# Shaping a nanobody against a Streptomyces carrier domain

The target is a carrier domain-containing protein from Streptomyces.

Target sequence: MNTPEPAPSDTELRSWLRARVAHYAQLDAAAIDTTATLTTYGLDSVYALILCGDIEDHLGLALEPTVAWDHPTIDALAGHLEETLAQTSPSGESR

Starting nanobody (VHH), numbered sequentially along the chain: QVQLQESGGGLVQAGGSLRLSCAASGTTIGSYSMGWYRQAPGKERELVAGISKSGMTLYADSVKGRFTISRDNAKNTVYLQMNSLKPEDTAVYYCAVAESLFELYDQDPPYWGQGTQVTVSS

Structure prediction before any mutation:
Amino acid sequence: MNTPEPAPSDTELRSWLRARVAHYAQLDAAAIDTTATLTTYGLDSVYALILCGDIEDHLGLALEPTVAWDHPTIDALAGHLEETLAQTSPSGESR
Amino acid sequence: QVQLQESGGGLVQAGGSLRLSCAASGTTIGSYSMGWYRQAPGKERELVAGISKSGMTLYADSVKGRFTISRDNAKNTVYLQMNSLKPEDTAVYYCAVAESLFELYDQDPPYWGQGTQVTVSS
Repeated sequence: MNTPEPAPSDTELRSWLRARVAHYAQLDAAAIDTTATLTTYGLDSVYALILCGDIEDHLGLALEPTVAWDHPTIDALAGHLEETLAQTSPSGESR
Repeated sequence: QVQLQESGGGLVQAGGSLRLSCAASGTTIGSYSMGWYRQAPGKERELVAGISKSGMTLYADSVKGRFTISRDNAKNTVYLQMNSLKPEDTAVYYCAVAESLFELYDQDPPYWGQGTQVTVSS
């Protein structure tokens, strides 16, 4: 996906998630389709938990451990995370 | 540099319990994921349990429901509570520090303890 004027944080979240999934799958980030389920890349339920932990550590959020199953594509997960971030602290970011 | 010292191992009968401790120095563990691995003679080392900075936990299927990893950042220590022990749990148990749960699960973490022996007799 190539959006020249993306929504705030959404592009950063998608890029970050894409890079993490690519890292887990040992692929280039360009090979990751944000509309595909994570299982398309051979990532099992353990990697779903690993991703959840990485997201919590990266964003400072508390997440249900099921979040990657409930939102099983990068697009869906990014949307959910954007909503969660909007509820917590928009004024803490630069700008 | 990071140093990890495991303790709490020993000989225990099947069905018994042990609590392993891993005291860290040279770093503050609150910035890291922590893990417990084990290695039995003639077998590959395996991740037993991991805990992220934020407290997300992972367990090997073979120990799920019996083992609990926890951390006490104020004491700079990570624990492994091992219940309902089986002879198959006999191994040297190692503490490790990593940047992420991914490093614990899929890669070799950069820092390891010296290990503590757990022996479960039938």

Every structure and binding outcome described here is a computational prediction, and none is a measurement.

## The CDR3 and CDR2 loops

The first mutant combines F102Y, Y105L and D106R in CDR3, and is predicted to bind far less tightly than the starting design. Originally, binder F102 rests against target H23, Y24 and Y47, binder Y105 covers target V46, Y47 and I50, and binder D106 hydrogen-bonds to target Y47. The mutant has no reliable docked position. Disturbing the aromatic cluster is a plausible cause, but no single change can be blamed. The starting design remains the current lead.

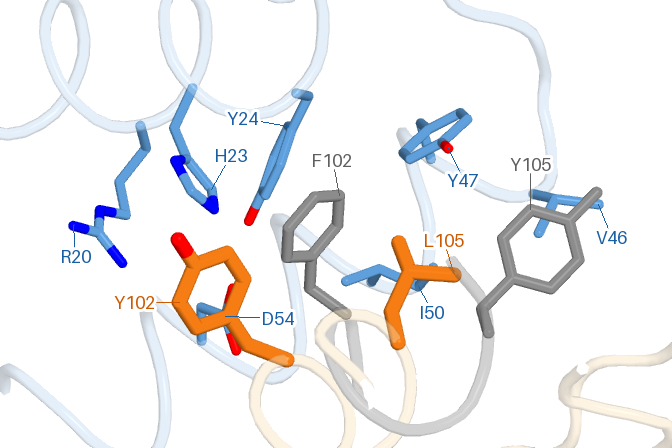
F102Y and Y105L near target H23, Y24, V46, Y47 and I50, with old side chains gray, new ones orange and target residues blue. The close-ups each come from a single predicted structure, whose polar contacts are dashed; the text follows the consensus of the predictions, so the two can differ.

K53R and M56R in CDR2, together with D106R, leave the binder's predicted hold tighter. Binder R53 keeps the lysine's contact with target D57 and adds a hydrogen bond to its backbone. Where methionine lay against target C52, G53 and P65, binder R56 touches G53, forms a salt bridge with target E56 and hydrogen-bonds to the backbone of target L63. Binder R106 retains the bond to target Y47 and also leans on it, while binder S54 loses its bond to target E56. Long, positive side chains probably suit the acidic surface facing CDR2. This mutant becomes the current lead.

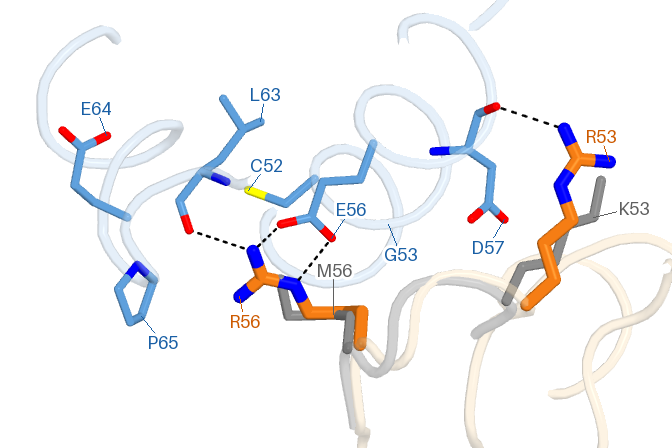
M56R and K53R beside target G53, E56, D57 and L63.

Here is what R56W and L58V in CDR2 do: they lower predicted affinity. The tryptophan spreads over target L49, C52, G53, E56 and P65 and bonds to the L49 backbone, while the valine reaches target I50 as well as L49. Hydrogen bonds also appear elsewhere. However, the arginine's salt bridge and its bond to target L63 are gone, which may outweigh the gains. Neither change is kept.

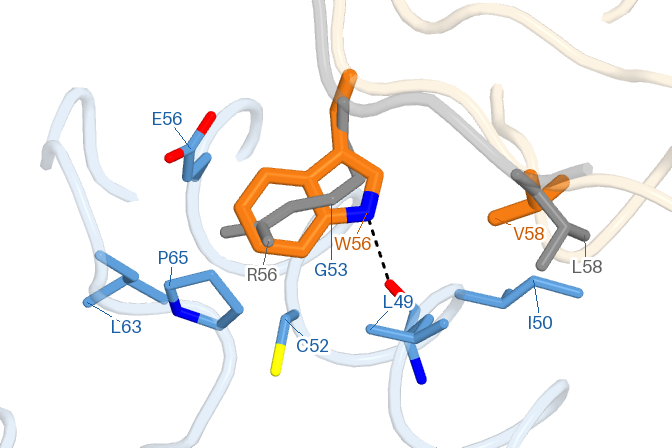
R56W and L58V beside target L49, I50, E56 and P65.

With R53N in CDR2 and Y105W in CDR3, modelled binding suffers greatly. The short asparagine only grazes target D57, whereas arginine lay along it and bonded to its backbone. Tryptophan covers the same target V46, Y47 and I50 as tyrosine. The lost reach is the more visible difference, although the larger ring could also fit poorly. The current lead stands.

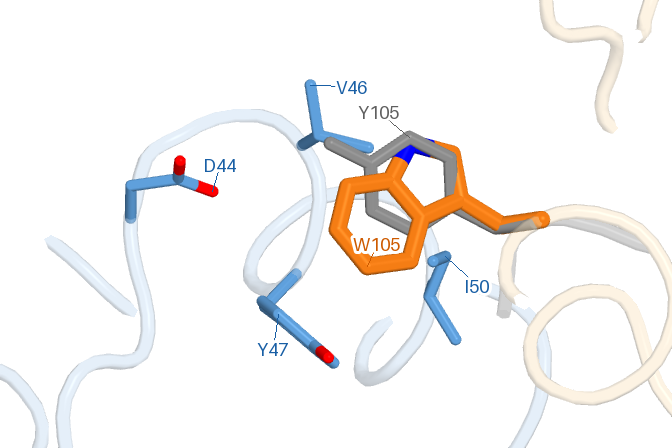
Y105W against target V46, Y47 and I50.

## CDR3 and the target's helices

After F102Q alone, the binder is expected to gain affinity over the current lead. Phenylalanine simply rested against target H23, Y24 and Y47. Glutamine hydrogen-bonds to target H23, Y47 and the backbone of R20, and touches R20, Y24 and I50, while its own backbone bonds to target D54. Nearby, binder S100 gains a bond to target R20 and binder L101 reaches target G53, though binder Y105 leaves target Y47. An amide both donates and accepts hydrogen bonds, so it seems to satisfy polar groups in this aromatic site that a phenyl ring cannot. F102Q is carried forward.

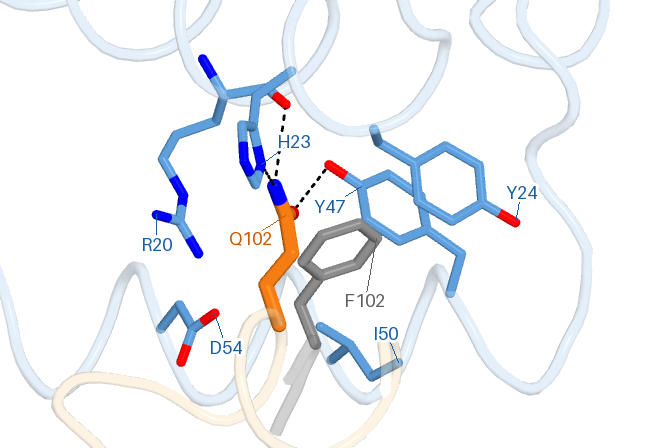
F102Q among target R20, H23, Y24, Y47, I50 and D54.

Following L101F and Q102R, the binder is predicted to hold the target much less tightly. In the current lead, L101 sits on target I50 and G53, next to the hydrogen bonds of binder Q102. The mutant cannot be placed with confidence. Two bulkier side chains may crowd the site, and the new positive charge would lie near target R20. Both changes are dropped.

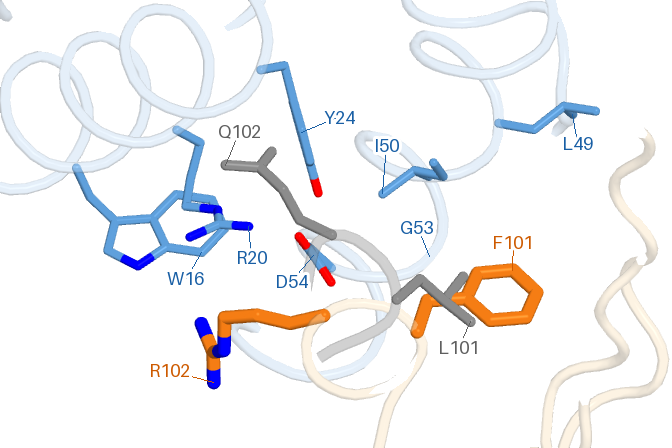
Q102R and L101F near target R20, Y24, I50 and G53.

## The hydrophobic patch and the small residues

The mutant carrying S52N in CDR2 and Y105R in CDR3 is computed to bind far more weakly than the current lead. Binder S52 only brushes target G53 and D57, while binder Y105 covers target Y24, V46 and I50. No dependable complex emerges, so the new contacts are unknown. A charged group may be a poor substitute for a ring on this hydrophobic patch. The current lead is unchanged.

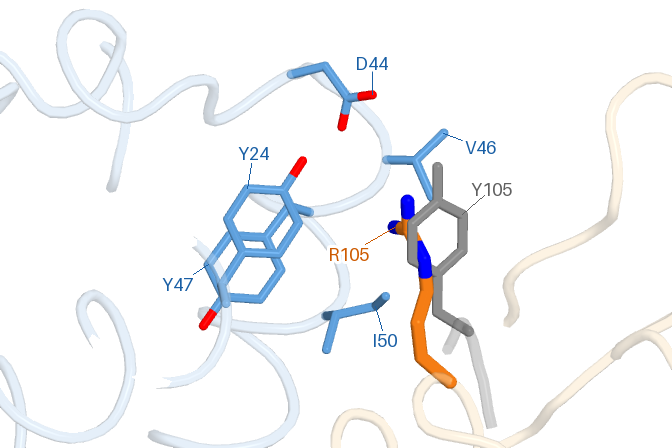
Y105R near target Y24, V46 and I50.

S54P in CDR2, with L101Q and Y105K in CDR3, leaves the modelled hold much looser. Binder S54 bonds to target D57 through both side chain and backbone, and proline has neither a hydroxyl nor a backbone NH. The other changes put polar groups where leucine and tyrosine covered target I50. Any of these could explain why the mutant finds no convincing position, and it is set aside.

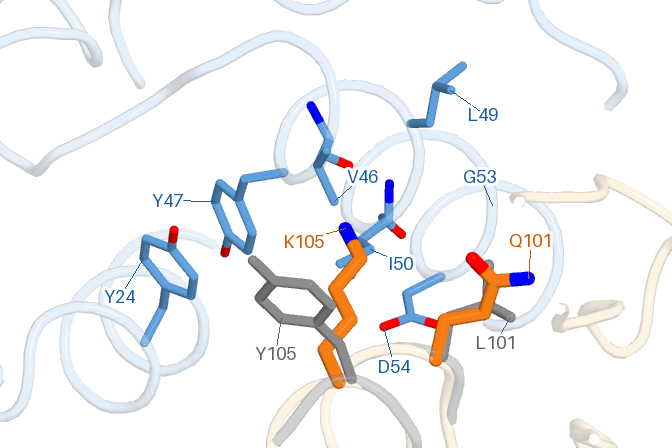
L101Q and Y105K laid onto the earlier design's pose, near target Y24, V46, I50 and G53.

S52T and Y105T together sharply lower predicted affinity. Threonine is probably too short to replace the tyrosine across target Y24, V46 and I50, and at binder position 52 it adds a methyl group near target G53 and D57. The docking is too uncertain to separate these effects, and neither change is retained.

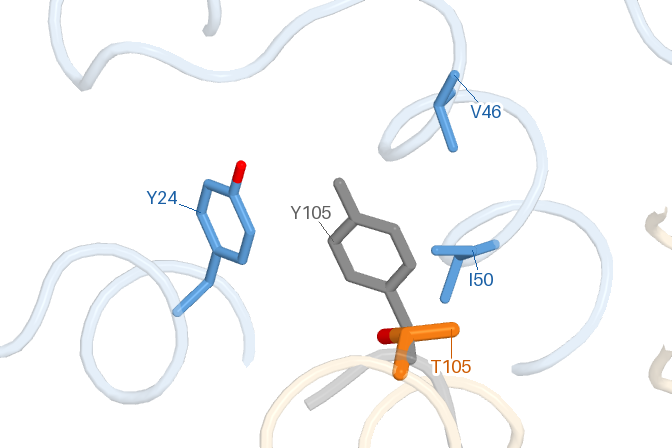
Y105T facing target Y24, V46 and I50.

With S52R in CDR2 and S100I in CDR3, computed binding suffers badly. Isoleucine lacks the hydroxyl with which binder S100 bonds to target R20. Arginine might seem a good partner for target D57, but there may be no room for it at binder position 52. No trustworthy arrangement is found, and both serines stay.

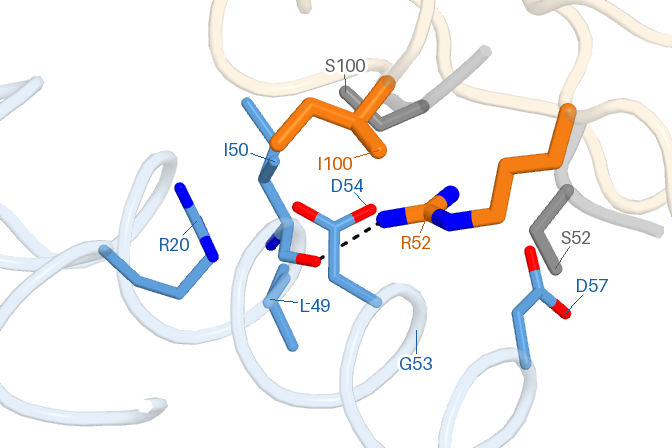
S52R and S100I near target R20, G53, D54 and D57.

## Contacts around target R20 and D57

After E99P, Q102Y and Q107G in CDR3, the binder shows a predicted loss of affinity. Binder positions 99 and 107 make no lasting target contact before or after. Binder Y102 rests on target H23, Y24 and Y47, as phenylalanine once did, and bonds to the H23 backbone. The glutamine's wider network disappears, as does the bond from binder S100 to target R20. This plausibly explains the loss, though proline and glycine may also alter the loop. The mutant is not kept.

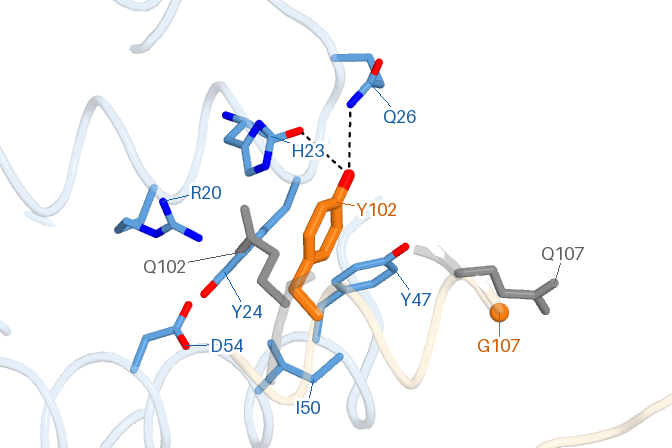
Q102Y and Q107G with target R20, H23, Y24 and Y47.

Following S33N in CDR1, the binder is expected to bind far less tightly. The serine makes only glancing contact with target D57, yet this single change leaves the complex without a reliable geometry. The contacts do not explain so large an effect, although a lack of room is one possibility. Binder S33 stays.

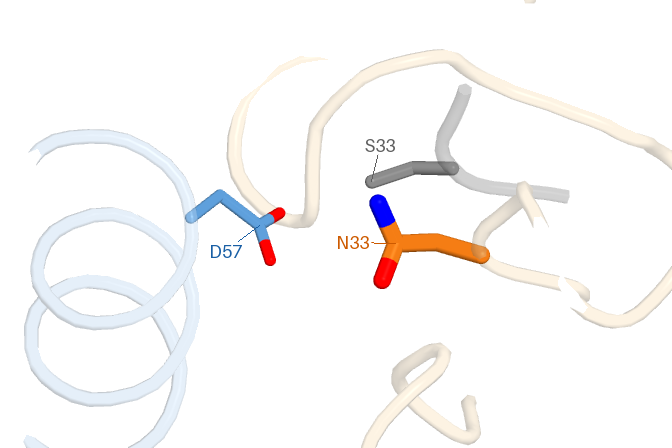
S33N beside target D57.

The mutant with R53Y and S100T is predicted to bind much more weakly than the current lead. In that lead, R53 engages target D57 through a salt bridge and backbone hydrogen bonds, and tyrosine cannot supply the charge. Threonine keeps a hydroxyl for target R20, but its branch may hinder the bond. With no credible placement of the mutant, both ideas remain inferences. The changes are discarded.

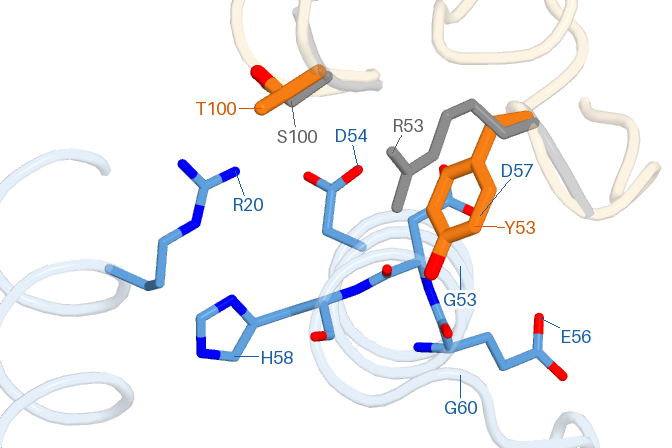
R53Y and S100T laid onto the earlier design's pose, near target R20, D54 and D57.

## CDR2 and the acidic end of the helix

T28S in CDR1 and S54R in CDR2 leave the predicted hold tighter. Binder position 28 has no steady contact in either form. Binder R54 gives up the serine's side-chain bond to target D57 but keeps the backbone one, stretches across target E56, D57 and G60, and bonds to the backbone of target L61. Added reach and positive charge beside acidic residues are a likely benefit, though T28S may contribute. This mutant becomes the current lead.

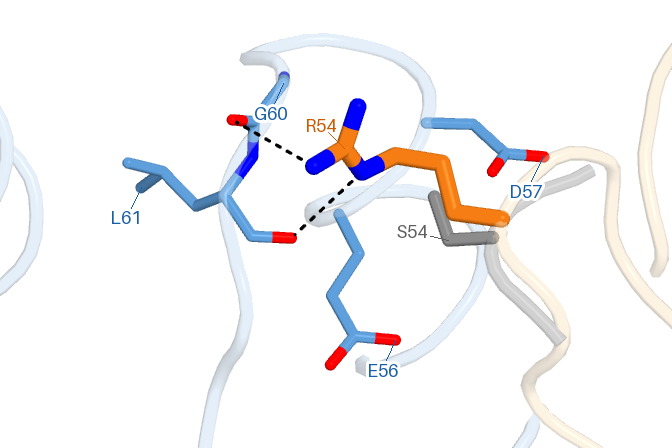
S54R along target E56, D57, G60 and L61.

R54Y, Q102P and Y105H greatly reduce computed affinity. Together they remove a positive charge near target E56 and D57, the amide that bonds to target H23 and Y47, and some of the hydrophobic cover for target V46 and I50. The mutant has no well-defined binding position, and the damage cannot be apportioned. The current lead stands.

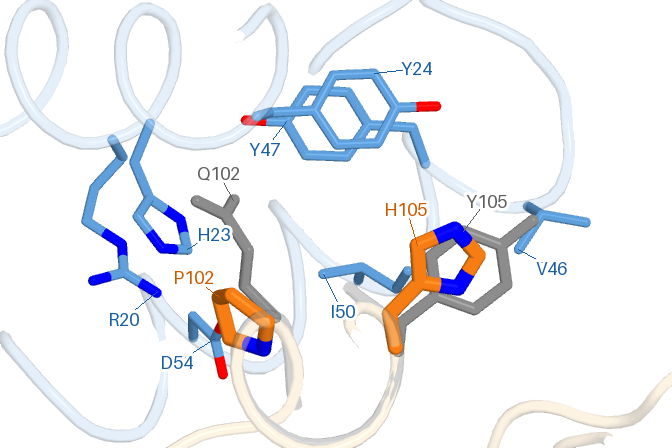
Q102P and Y105H laid onto the earlier design's pose, near target H23, Y24, V46, Y47 and I50.

With S52D and R56W, predicted binding suffers severely. Tryptophan forfeits the salt bridge to target E56, and aspartate brings a negative charge near target D57. The earlier mutant containing R56W still docked, whereas this one does not do so reliably. That casts suspicion on S52D, although the two differ at other positions too. Neither change is adopted.

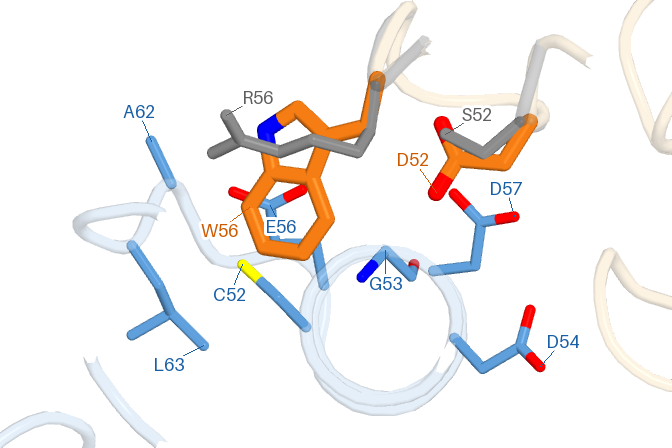
R56W and S52D laid onto the earlier design's pose, near target G53, D54, E56, D57 and L63.

## The rim and centre of the interface

After M34V in CDR1 and Q107G in CDR3, the binder shows a modelled gain in affinity. Neither position touches the target steadily, before or after, so contacts do not explain the result. An effect on loop shape is possible. Both changes enter the current lead.

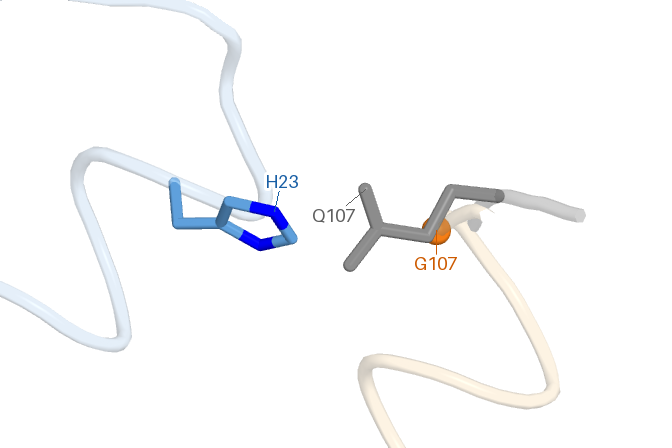
Q107G with target H23.

Following L101G and R106L in CDR3, the binder is predicted to bind far less tightly. Glycine preserves the backbone bond to target D54 but loses the leucine's packing against target I50 and G53, and binder Q102 also loses touch with I50. Binder R106, which in the current lead lies against target Y24 and bonds to its backbone, gives way to a leucine that keeps only the packing. A new contact between binder L58 and target V46 apparently cannot compensate, and the mutant is dropped.

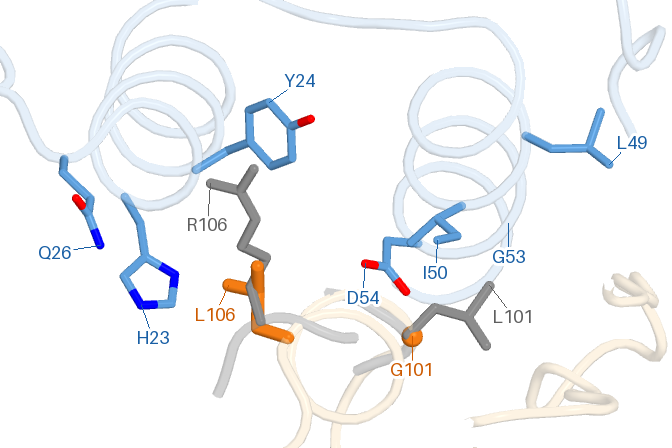
L101G and R106L with target Y24, I50, G53 and D54.

Taken alone, R54Y is expected to weaken binding relative to the current lead. Tyrosine keeps the backbone bond to target D57 and the contacts with target E56 and G60, and adds target L61 and A62. However, it no longer lies against D57, binder R53 loses its bond to that residue's backbone, and binder Q102 slips off target I50. This suggests that a flexible, positive side chain suits the site better than a neutral ring. Binder R54 stays.

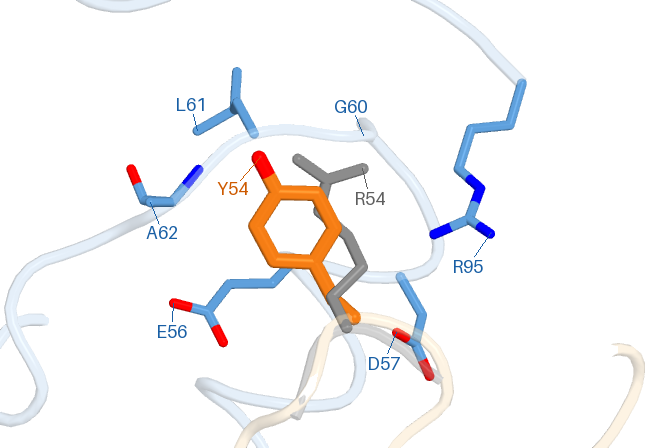
R54Y beside target E56, D57, G60, L61 and A62.

## The whole interface

The best design carries T28S, M34V, K53R, S54R, M56R, F102Q, D106R and Q107G, and is predicted to bind far better than the start, with a confidently modelled interface.

Final sequence: QVQLQESGGGLVQAGGSLRLSCAASGTSIGSYSVGWYRQAPGKERELVAGISRRGRTLYADSVKGRFTISRDNAKNTVYLQMNSLKPEDTAVYYCAVAESLQELYRGDPPYWGQGTQVTVSS

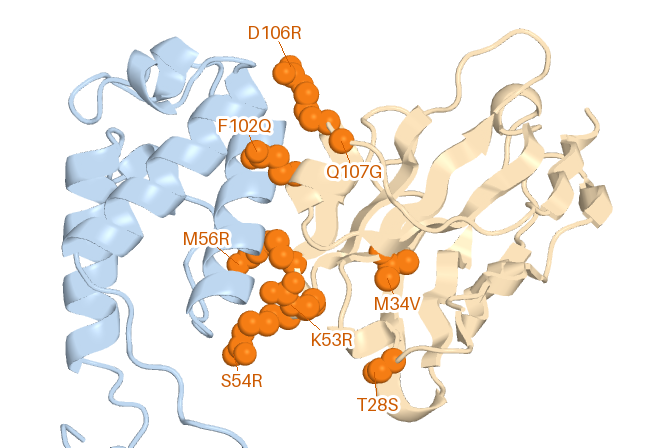
The final complex, with the target pale blue, the binder pale orange and side chains that differ from the start as orange spheres.

In CDR2, the predictions favor arginines at binder positions 53, 54 and 56, which reach the target's acidic E56 and D57 and the backbone nearby. In CDR3, they favor glutamine at 102, hydrogen-bonding among target R20, H23 and Y47, and this is the only gain traced to a single change. Around it, binder L58, L101 and Y105 cover the hydrophobic patch centred on target I50, while binder S100 and R106 bond to target R20 and the backbone of target Y24, respectively.

The predictions disfavor trading the CDR2 arginines for aromatic rings, even when a ring touches more of the target. They also favor keeping serine at binder positions 33, 52 and 100, leucine at 101 and tyrosine at 105. Every mutant that replaces one of these fares far worse, although only S33 is changed in isolation, so the other warnings are less certain.